The binder covers a mostly helical surface of a DUF2383 domain-containing protein from Cystobacterineae, where aromatic and aliphatic side chains lie among glycines and charged residues. It is a minibinder of 63 residues and meets this surface mainly through its first and third helices.

Target sequence: MAQAGKDVETLNSFLRGEISAVETYRQAMGHIEHDVRRRTLEECLKDHEQRVEALKERIRQLDGEPAEGSGVWGVFAKVVQGGADLLGEDKAISALEEGEDKGLRDYEQNAGKVHGDLRRFVRMELLPKQKSTHKKLSHLKHTLH

Starting binder: QYDVYGIVDFLKAIADKFPESNPDHKEMTALADALKTASDNGDLDGMIRAFEDFLDVLERRKQ

The two are predicted to dock like this:
């Protein structure tokens, strides 16, 4: 009982991070023009959407309730939209890459908090996919001025 | 409950679009720091307030 509740809390923490990433990419892409940069952001958005669904499924399998968006994310989305107009593409991409850095560290630091098959799920499925997403955006960042 | 994908850095990048002599630069920077503190403490209401206050500064400057 206590362990299953802690596993659900850890997975929901990962899920909230992934939901935040989805919302951030959706808002940021509205300010990226048609080119390779936009295609890379679309790939990263899709990666995060897939991890959202994978996390929700596993939380439901534990009879947990998947976290949903909150009022925080709605207000954050408005800030991203307003701020992206001011930053320009290069700075917006750099900020997204910092977010990917922190998302990767979150998985690395907290993978050990879940047990059994869930630890395998985090380490063998979620973490490698986050590393792949991070690499796509880090590569894009390195093509900037 | 952790920093979310460089949100604090994103807010500071916005603040840096304003000269340091502009009071909005200091206000925005302080709000980014307040968000970090609220996030570190798991204070969701504090996070919402920091975001709302930051948005208010942006809306003032856009008008």
């Amino acid at each position: 009982m206590a362990q299953a509740g802690k596993d659900v809390e850890t997975l929901n923490s990962f899920l909230r991070g992934e939901i935040s990433a989805v919302e951030t990419y959706r808002q940021a892409m509205g300010h990226i023009e048609h080119d390779v940069r936009r295609r890379t952001l679309e790939e990263c958005l899709k990666d995060h959407e897939q991890r959202v669904e994978a996390l929700k499924e596993r939380i439901r399998q534990l009879d947990g309730e998947p976290a949903e968006g909150s009022g925080v994310w709605g207000v954050f989305a408005k800030v991203v939209q307003g701020g992206a107009d001011l930053l320009g593409e290069d700075k917006a991409i750099s900020a997204l890459e910092e977010g990917e850095d922190k998302g990767l560290r979150d998985y690395e630091q907290n993978a050990g908090k879940v047990h059994g098959d869930l630890r395998r799920f985090v380490r063998m499925e979620l973490l490698p996919k986050q590393k792949s997403t991070h690499k796509k955006l880090s590569h894009l960042k390195h093509t900037l001025h | 409950q952790y920093d979310v994908y460089g949100i604090v850095d994103f807010l500071k990048a916005i603040a840096d679009k304003f000269p340091e002599s502009n009071p909005d630069h200091k206000e925005m920077t302080a709000l980014a720091d307040a968000l970090k503190t609220a996030s570190d403490n798991g204070d969701l209401d504090g996070m919402i307030r920091a975001f709302e206050d930051f948005l208010d500064v942006l809306e003032r400057r856009k008008q």

All structures and binding changes described here are computed predictions, not laboratory observations. Each mutant is made from the best design so far, called the template, and compared with it.

## Mutant 1: position 10

Q: What is the net effect on binding of changing the binder's Phe10 to Met?

A: A net loss is predicted. Phe10, in the first helix, rests against the target's Val80, Leu87 and Ala95. The mutant cannot be placed reliably, but flexible methionine may fill this nonpolar patch less well.

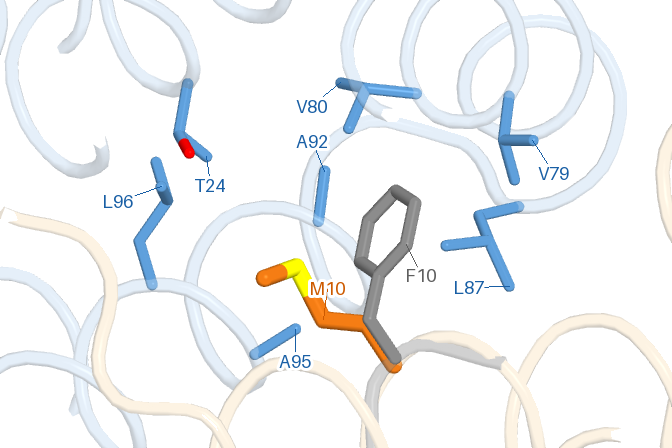
Phe10 (gray) to Met (orange), overlaid on the template's pose, with target residues including Val80, Leu87 and Ala95 in blue. These views use one predicted model apiece and draw its polar contacts as dashes; some don't hold up in repeat predictions, and the text doesn't count them.

## Mutant 2: position 62

Q: Rank Lys62 to Asp against the template: which binds more strongly?

A: The template, by prediction. Lys62, in the binder's third helix, forms a salt bridge with target Asp85. The mutant's pose is uncertain, but putting one acid near another would plausibly turn attraction into repulsion.

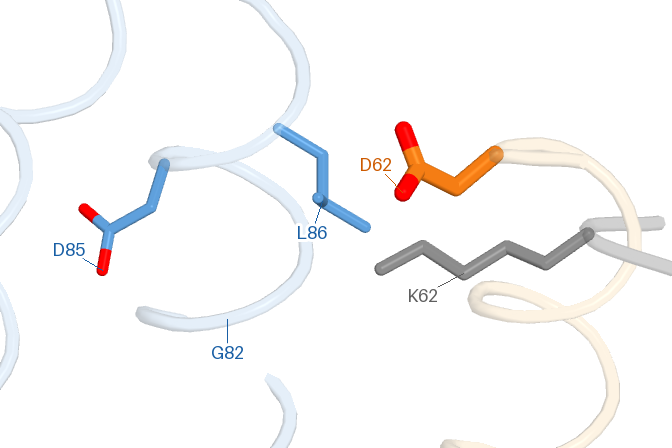
Lys62 to Asp, with target Gly82, Asp85 and Leu86.

## Mutant 3: positions 14 and 62

Q: How would you describe the impact of Ile14 to Thr with Lys62 to Ser?

A: Negative, the model suggests, with no dependable pose. In the template, first-helix Ile14 lies against target Gly83 and Leu87. Threonine offers less nonpolar surface, and serine cannot form a salt bridge with target Asp85. Either could be responsible.

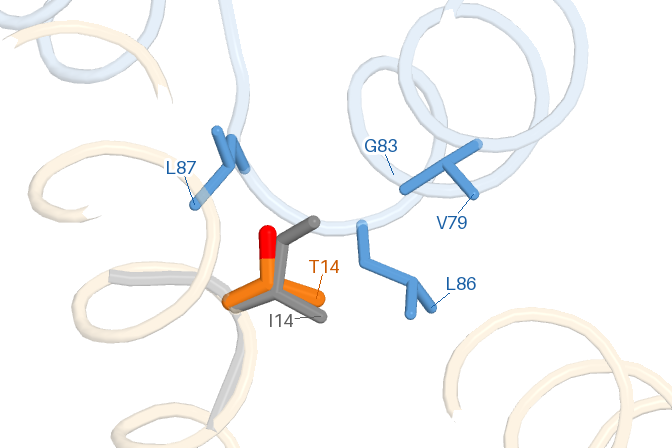
Ile14 to Thr, overlaid on the template's pose, with target Gly83, Leu86 and Leu87.

## Mutant 4: positions 6 and 62

Q: With Gly6 to Tyr and Lys62 to Glu, does the binder become more or less sticky?

A: Less sticky, as modelled, and its placement is unclear. First-helix Gly6 only grazes target Glu98, and there may be no room for a tyrosine ring. Glutamate could also repel target Asp85. The two effects cannot be separated.

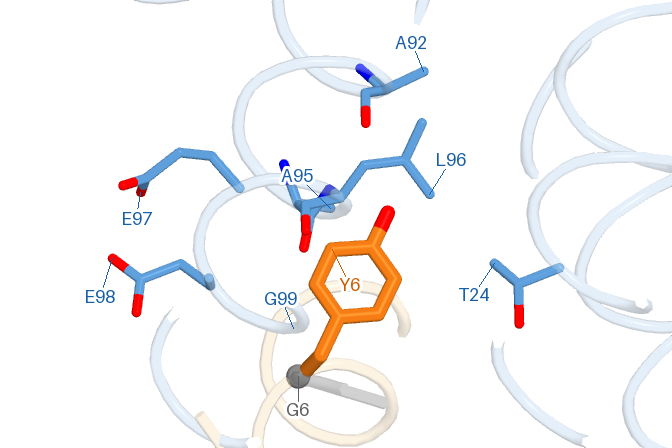
Gly6 to Tyr, overlaid on the template's pose, with target Ala95, Glu98 and Gly99.

## Mutant 5: position 14

Q: What does Ile14 to Asn do to binding strength?

A: Predicted strength decreases. No trustworthy pose emerges, but a polar amide is probably a poor substitute for isoleucine against target Gly83 and Leu87, neither of which offers a side chain for hydrogen bonding.

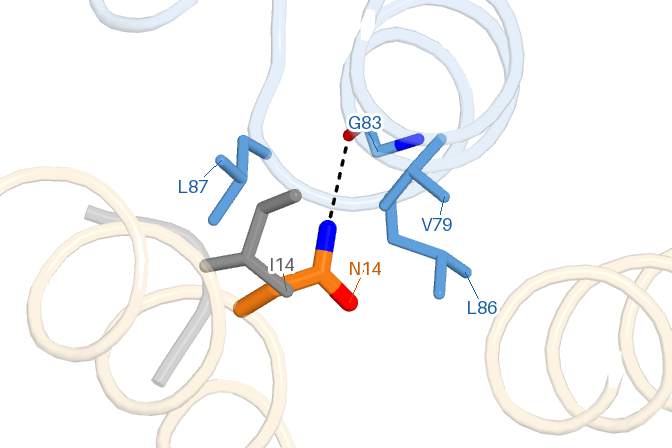
Ile14 to Asn, with target Val79, Gly83 and Leu87.

## Mutant 6: positions 14 and 55

Q: How does Ile14 to Phe with Leu55 to Met look for binding?

A: Poor; computed binding deteriorates, and the new contacts are uncertain. Phenylalanine may be too bulky beside target Gly83 and Leu87, or methionine may loosen the third helix's contact with target Lys78. Keeping both positions nonpolar is evidently not enough.

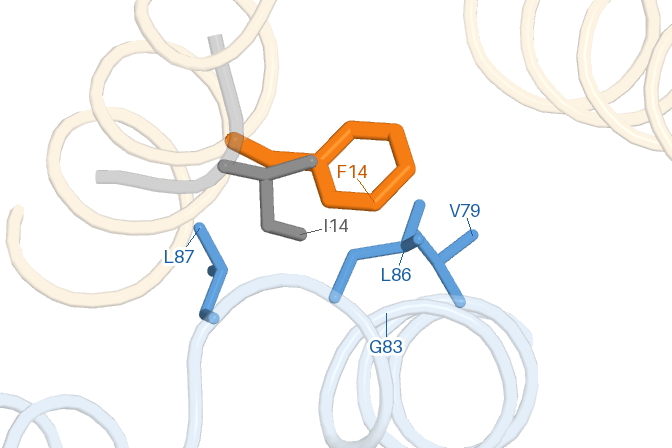
Ile14 to Phe, with target Gly83, Leu86 and Leu87.

## Mutant 7: position 9

Q: What is the net effect of Asp9 to Leu?

A: A predicted gain in binding. Asp9, in the first helix, holds a negative charge close to target Glu98. Leucine instead packs against target Ala95 and Glu98, probably relieving repulsion while adding nonpolar contact.

The pose also shifts. Binder Tyr5 reaches target Lys102, and binder Asp3 gains a backbone hydrogen bond to target Ser20, though it nears the like charge of Asp106. Binder Phe10, Ile14 and Lys17 lose contact with target Val80, Gly83 and Leu87, respectively. Leu9 joins the template.

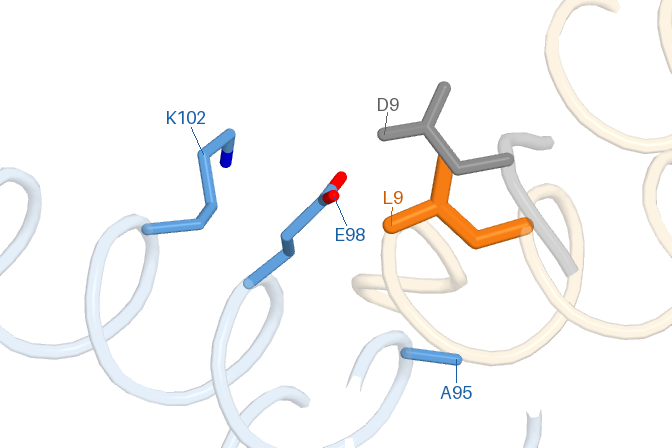
Asp9 to Leu, with target Ala95, Glu98 and Lys102.

## Mutant 8: position 7

Q: Which binds more strongly, the Ile7 to Leu mutant or the template?

A: The template is expected to. Ile7, in the first helix, sits against the rings of target Trp73 and Phe76. Leucine is the same size but branches differently, so shape may matter, although the mutant has no reliable pose to confirm this.

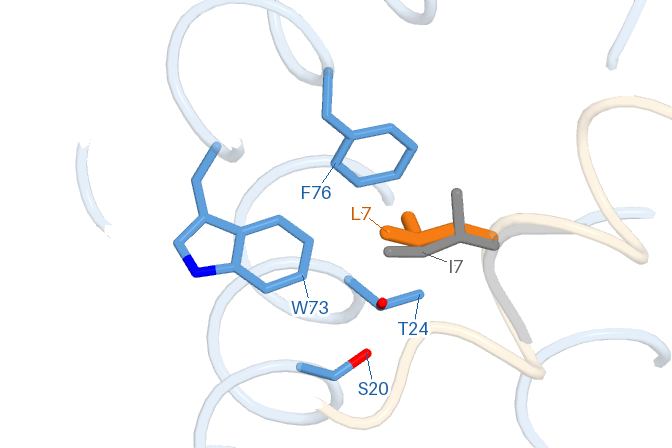
Ile7 to Leu, overlaid on the template's pose, with target Trp73 and Phe76.

## Mutant 9: positions 1 and 5

Q: How would you describe the impact of Gln1 to Lys with Tyr5 to Asp?

A: Most likely negative, by prediction, with the pose unresolved. In the template, loop residue Gln1 makes a backbone hydrogen bond to target Arg16, and Tyr5 lies against target Glu98 and Lys102. Each replacement could bring like charges together, and aspartate also gives up the ring's packing surface.

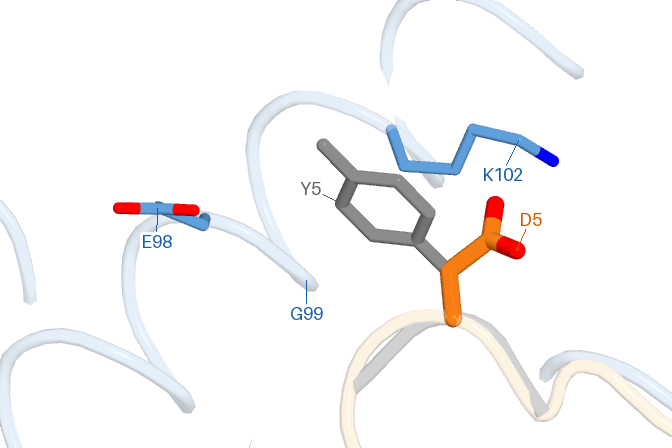
Tyr5 to Asp, overlaid on the template's pose, with target Glu98, Gly99 and Lys102.

## Mutant 10: position 58

Q: Does Leu58 to Ser make the binder more or less sticky?

A: Far less sticky in the model, which settles on no clear pose. Third-helix Leu58 covers target Gly82. Glycine leaves a flat spot on a helix that a partner's side chain can occupy, and serine is probably too short and polar to do so.

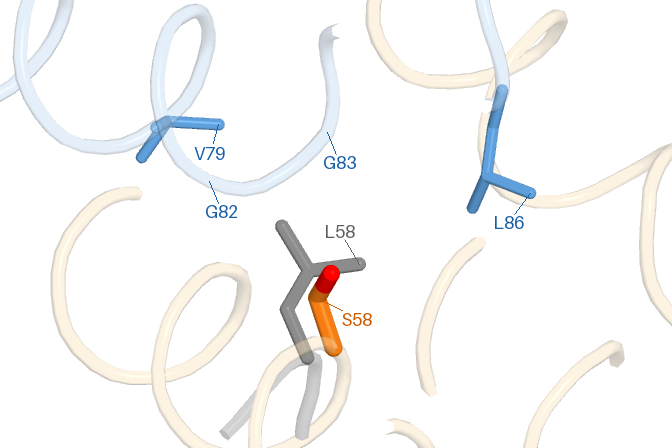
Leu58 to Ser, overlaid on the template's pose, with target Val79, Gly82 and Gly83.

## Mutant 11: position 7

Q: What is the impact of Ile7 to Trp on binding strength?

A: Predicted strength decreases sharply. Target Trp73 and Phe76 might seem to welcome another aromatic ring, but tryptophan may be too large for the space isoleucine occupies. Its own contacts cannot be established.

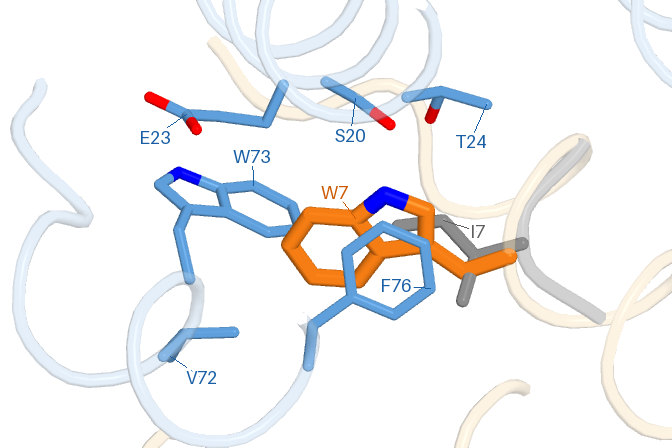
Ile7 to Trp, overlaid on the template's pose, with target Thr24, Trp73 and Phe76.

## Mutant 12: position 7

Q: How does Ile7 to Pro look for binding?

A: Very promising: predicted binding improves greatly. Proline keeps the contacts with target Trp73 and Phe76, while binder Phe10 gains contact with target Phe76 and binder Leu44 with target Val72. Proline's compact ring often sits well against aromatic faces and is tolerated near the start of a helix, which may explain the gain. Pro7 is carried forward.

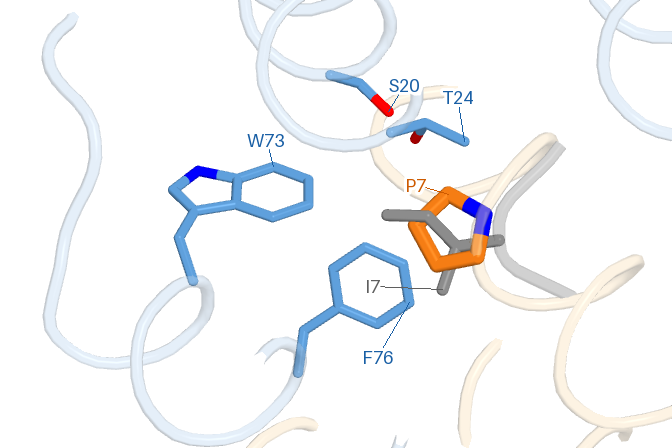
Ile7 to Pro, with target Trp73 and Phe76.

## Mutant 13: positions 3, 52, 54 and 58

Q: What is the net effect of combining Asp3 to Asn, Glu52 to Val, Phe54 to Met and Leu58 to Val?

A: A large predicted loss. Asn3 keeps the backbone hydrogen bond to target Ser20 and touches Gly17. In the third helix, Val52 only brushes target Val75, against which glutamate packs. Met54 retains contact with target Val79, and Val58 meets target Gly83 as well as Gly82. Binder Leu11 and Lys62 even gain packing, so the contacts do not readily explain the loss.

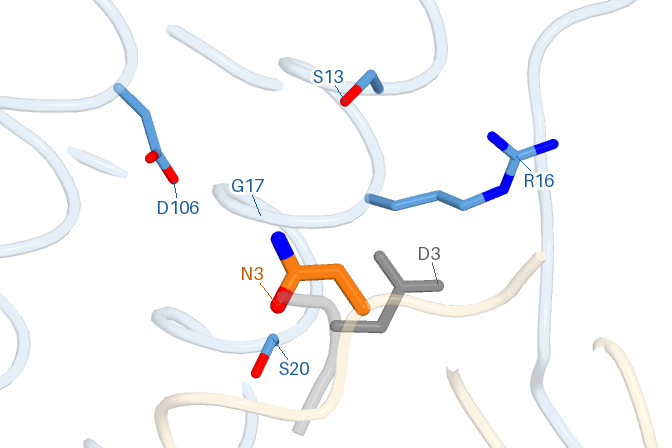
Asp3 to Asn, with target Gly17, Ser20 and Asp106.

## Mutant 14: positions 58 and 62

Q: Rank Leu58 to Asp with Lys62 to Arg against the template: which binds more strongly?

A: The template, by a wide predicted margin. Arg62 preserves the hydrogen bond that Lys62 now makes to the backbone of target Gly82, and adds a salt bridge with target Asp85. Asp58, however, scarcely reaches target Gly82, Gly83 and Leu86. Losing leucine is the likelier cause, given the serine result there.

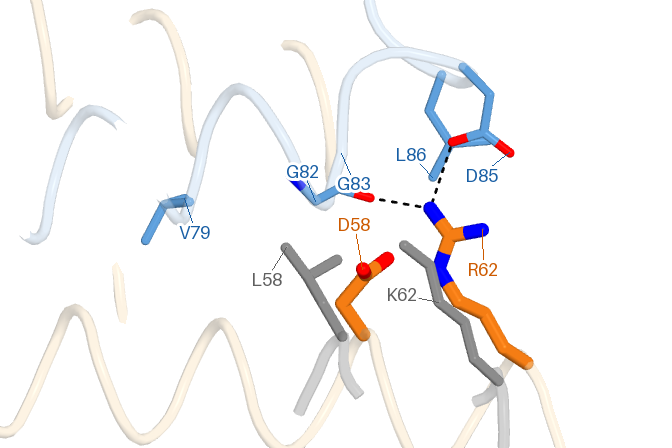
Leu58 to Asp and Lys62 to Arg, with target Gly82, Gly83, Asp85 and Leu86.

## Mutant 15: positions 17 and 44

Q: How would you describe the impact of Lys17 to Gly with Leu44 to Gln?

A: Positive, the model suggests. Both positions loosen their hold: first-helix Gly17 on target Leu86, and third-helix Gln44 on target Ser70 and Val72. Meanwhile, binder Tyr2, Leu11 and Ile14 gain packing against target Ser70, Val79 and Leu87, respectively. The benefit may be indirect, and neither replacement can be credited alone. Both enter the template.

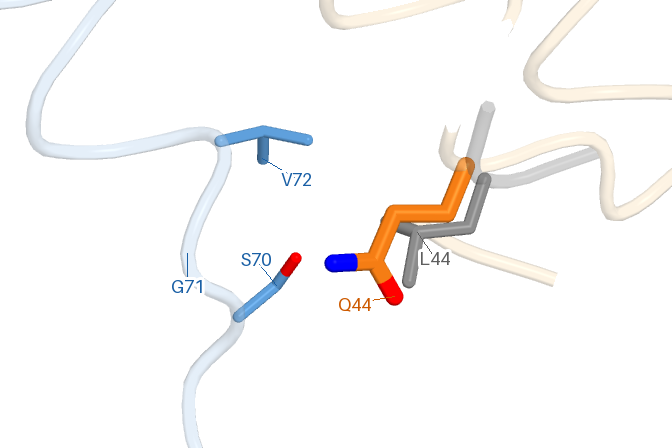
Leu44 to Gln, with target Ser70, Gly71 and Val72.

## Mutant 16: position 7

Q: With Pro7 to Asp, does the binder become more or less sticky?

A: Much less sticky, as computed. Aspartate still touches target Phe76 but loses Trp73. Binder Tyr5 also parts from target Glu98, and binder Phe10 from target Thr24. A charge probably suits this aromatic patch badly, and moving binder Asp3 away from target Asp106 does not compensate.

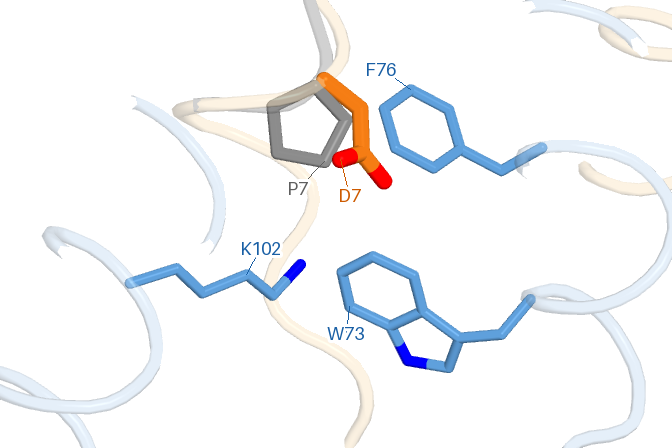
Pro7 to Asp, with the template overlaid on the mutant's pose, beside target Trp73, Phe76 and Lys102.

## Mutant 17: position 9

Q: What does Leu9 to Phe do to binding strength?

A: Modelled strength decreases. Phenylalanine keeps target Ala95 and Glu98 and adds Gly99, but binder Tyr2 loses target Ser70 and binder Tyr5 loses target Glu98. The larger ring may gain its contact at the expense of its neighbors.

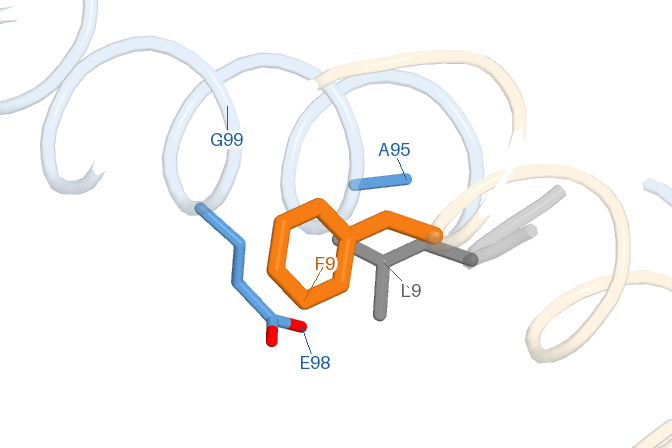
Leu9 to Phe, with target Ala95, Glu98 and Gly99.

## Mutant 18: positions 10, 18, 44 and 51

Q: How do Phe10 to Leu, Phe18 to Val, Gln44 to Leu and Phe51 to Leu look together?

A: Promising: predicted binding improves. Leu10 keeps target Ala28, Phe76, Leu87 and Ala92, gives up Thr24, Ala95 and Leu96, and adds Val80. Val18, in a loop, still touches target Leu86, while Leu44, like glutamine, only skims target Ser70 and Val72. Third-helix Leu51 holds target Val75, Phe76 and Val79 but loses Val72, as does binder Ile48.

Elsewhere, binder Gln1 and Tyr5 gain hydrogen bonds to target Arg16 and Glu98, respectively, and binder Asp3 packs against target Arg16. Smaller side chains may let the binder settle better, though no replacement is tested alone. All four are kept.

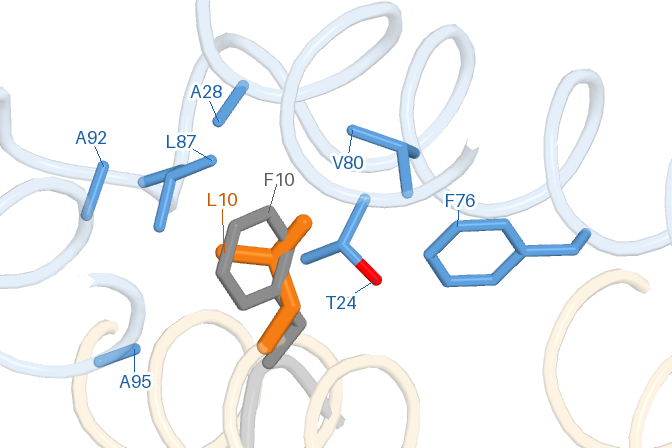
Phe10 to Leu, with target Ala28, Phe76, Val80, Leu87 and Ala92.

## What this target wants

Mutant 18 is the best design overall and is predicted to bind far better than the start. It differs by Pro7, Leu9, Leu10, Gly17, Val18 and Leu51, with position 44 back at leucine.

Final binder: QYDVYGPVLLLKAIADGVPESNPDHKEMTALADALKTASDNGDLDGMIRALEDFLDVLERRKQ

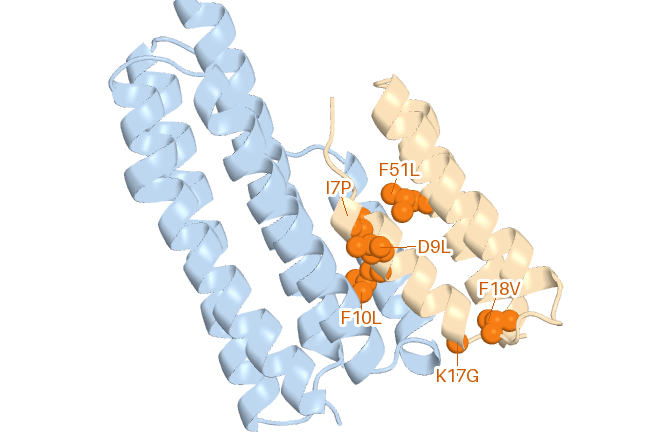
The final complex, with the target pale blue, the binder pale orange and side chains that differ from the start as orange spheres.

The predictions favor nonpolar side chains of closely matched size. In the binder's first helix, that means proline at 7 against target Trp73 and Phe76, leucine at 9 beside target Ala95 and Glu98, and isoleucine at 14 over target Gly83 and Leu87. In the third helix, they favor leucine at 58 over target Gly82 and lysine at 62 within reach of that glycine's backbone. Leucines at 10 and 51 also carry the interface around target Phe76, though their support comes only from a combined mutant. At the edges, binder Gln1, Tyr5 and Asp16 make polar contacts with target Arg16, Glu98 and Lys91, respectively.

The predictions disfavor acids at binder positions 7, 9 and 62, and small polar side chains at 14 and 58. Nonpolar character alone is not enough: leucine or tryptophan at 7, phenylalanine at 9 and methionine at 10 are all expected to weaken binding.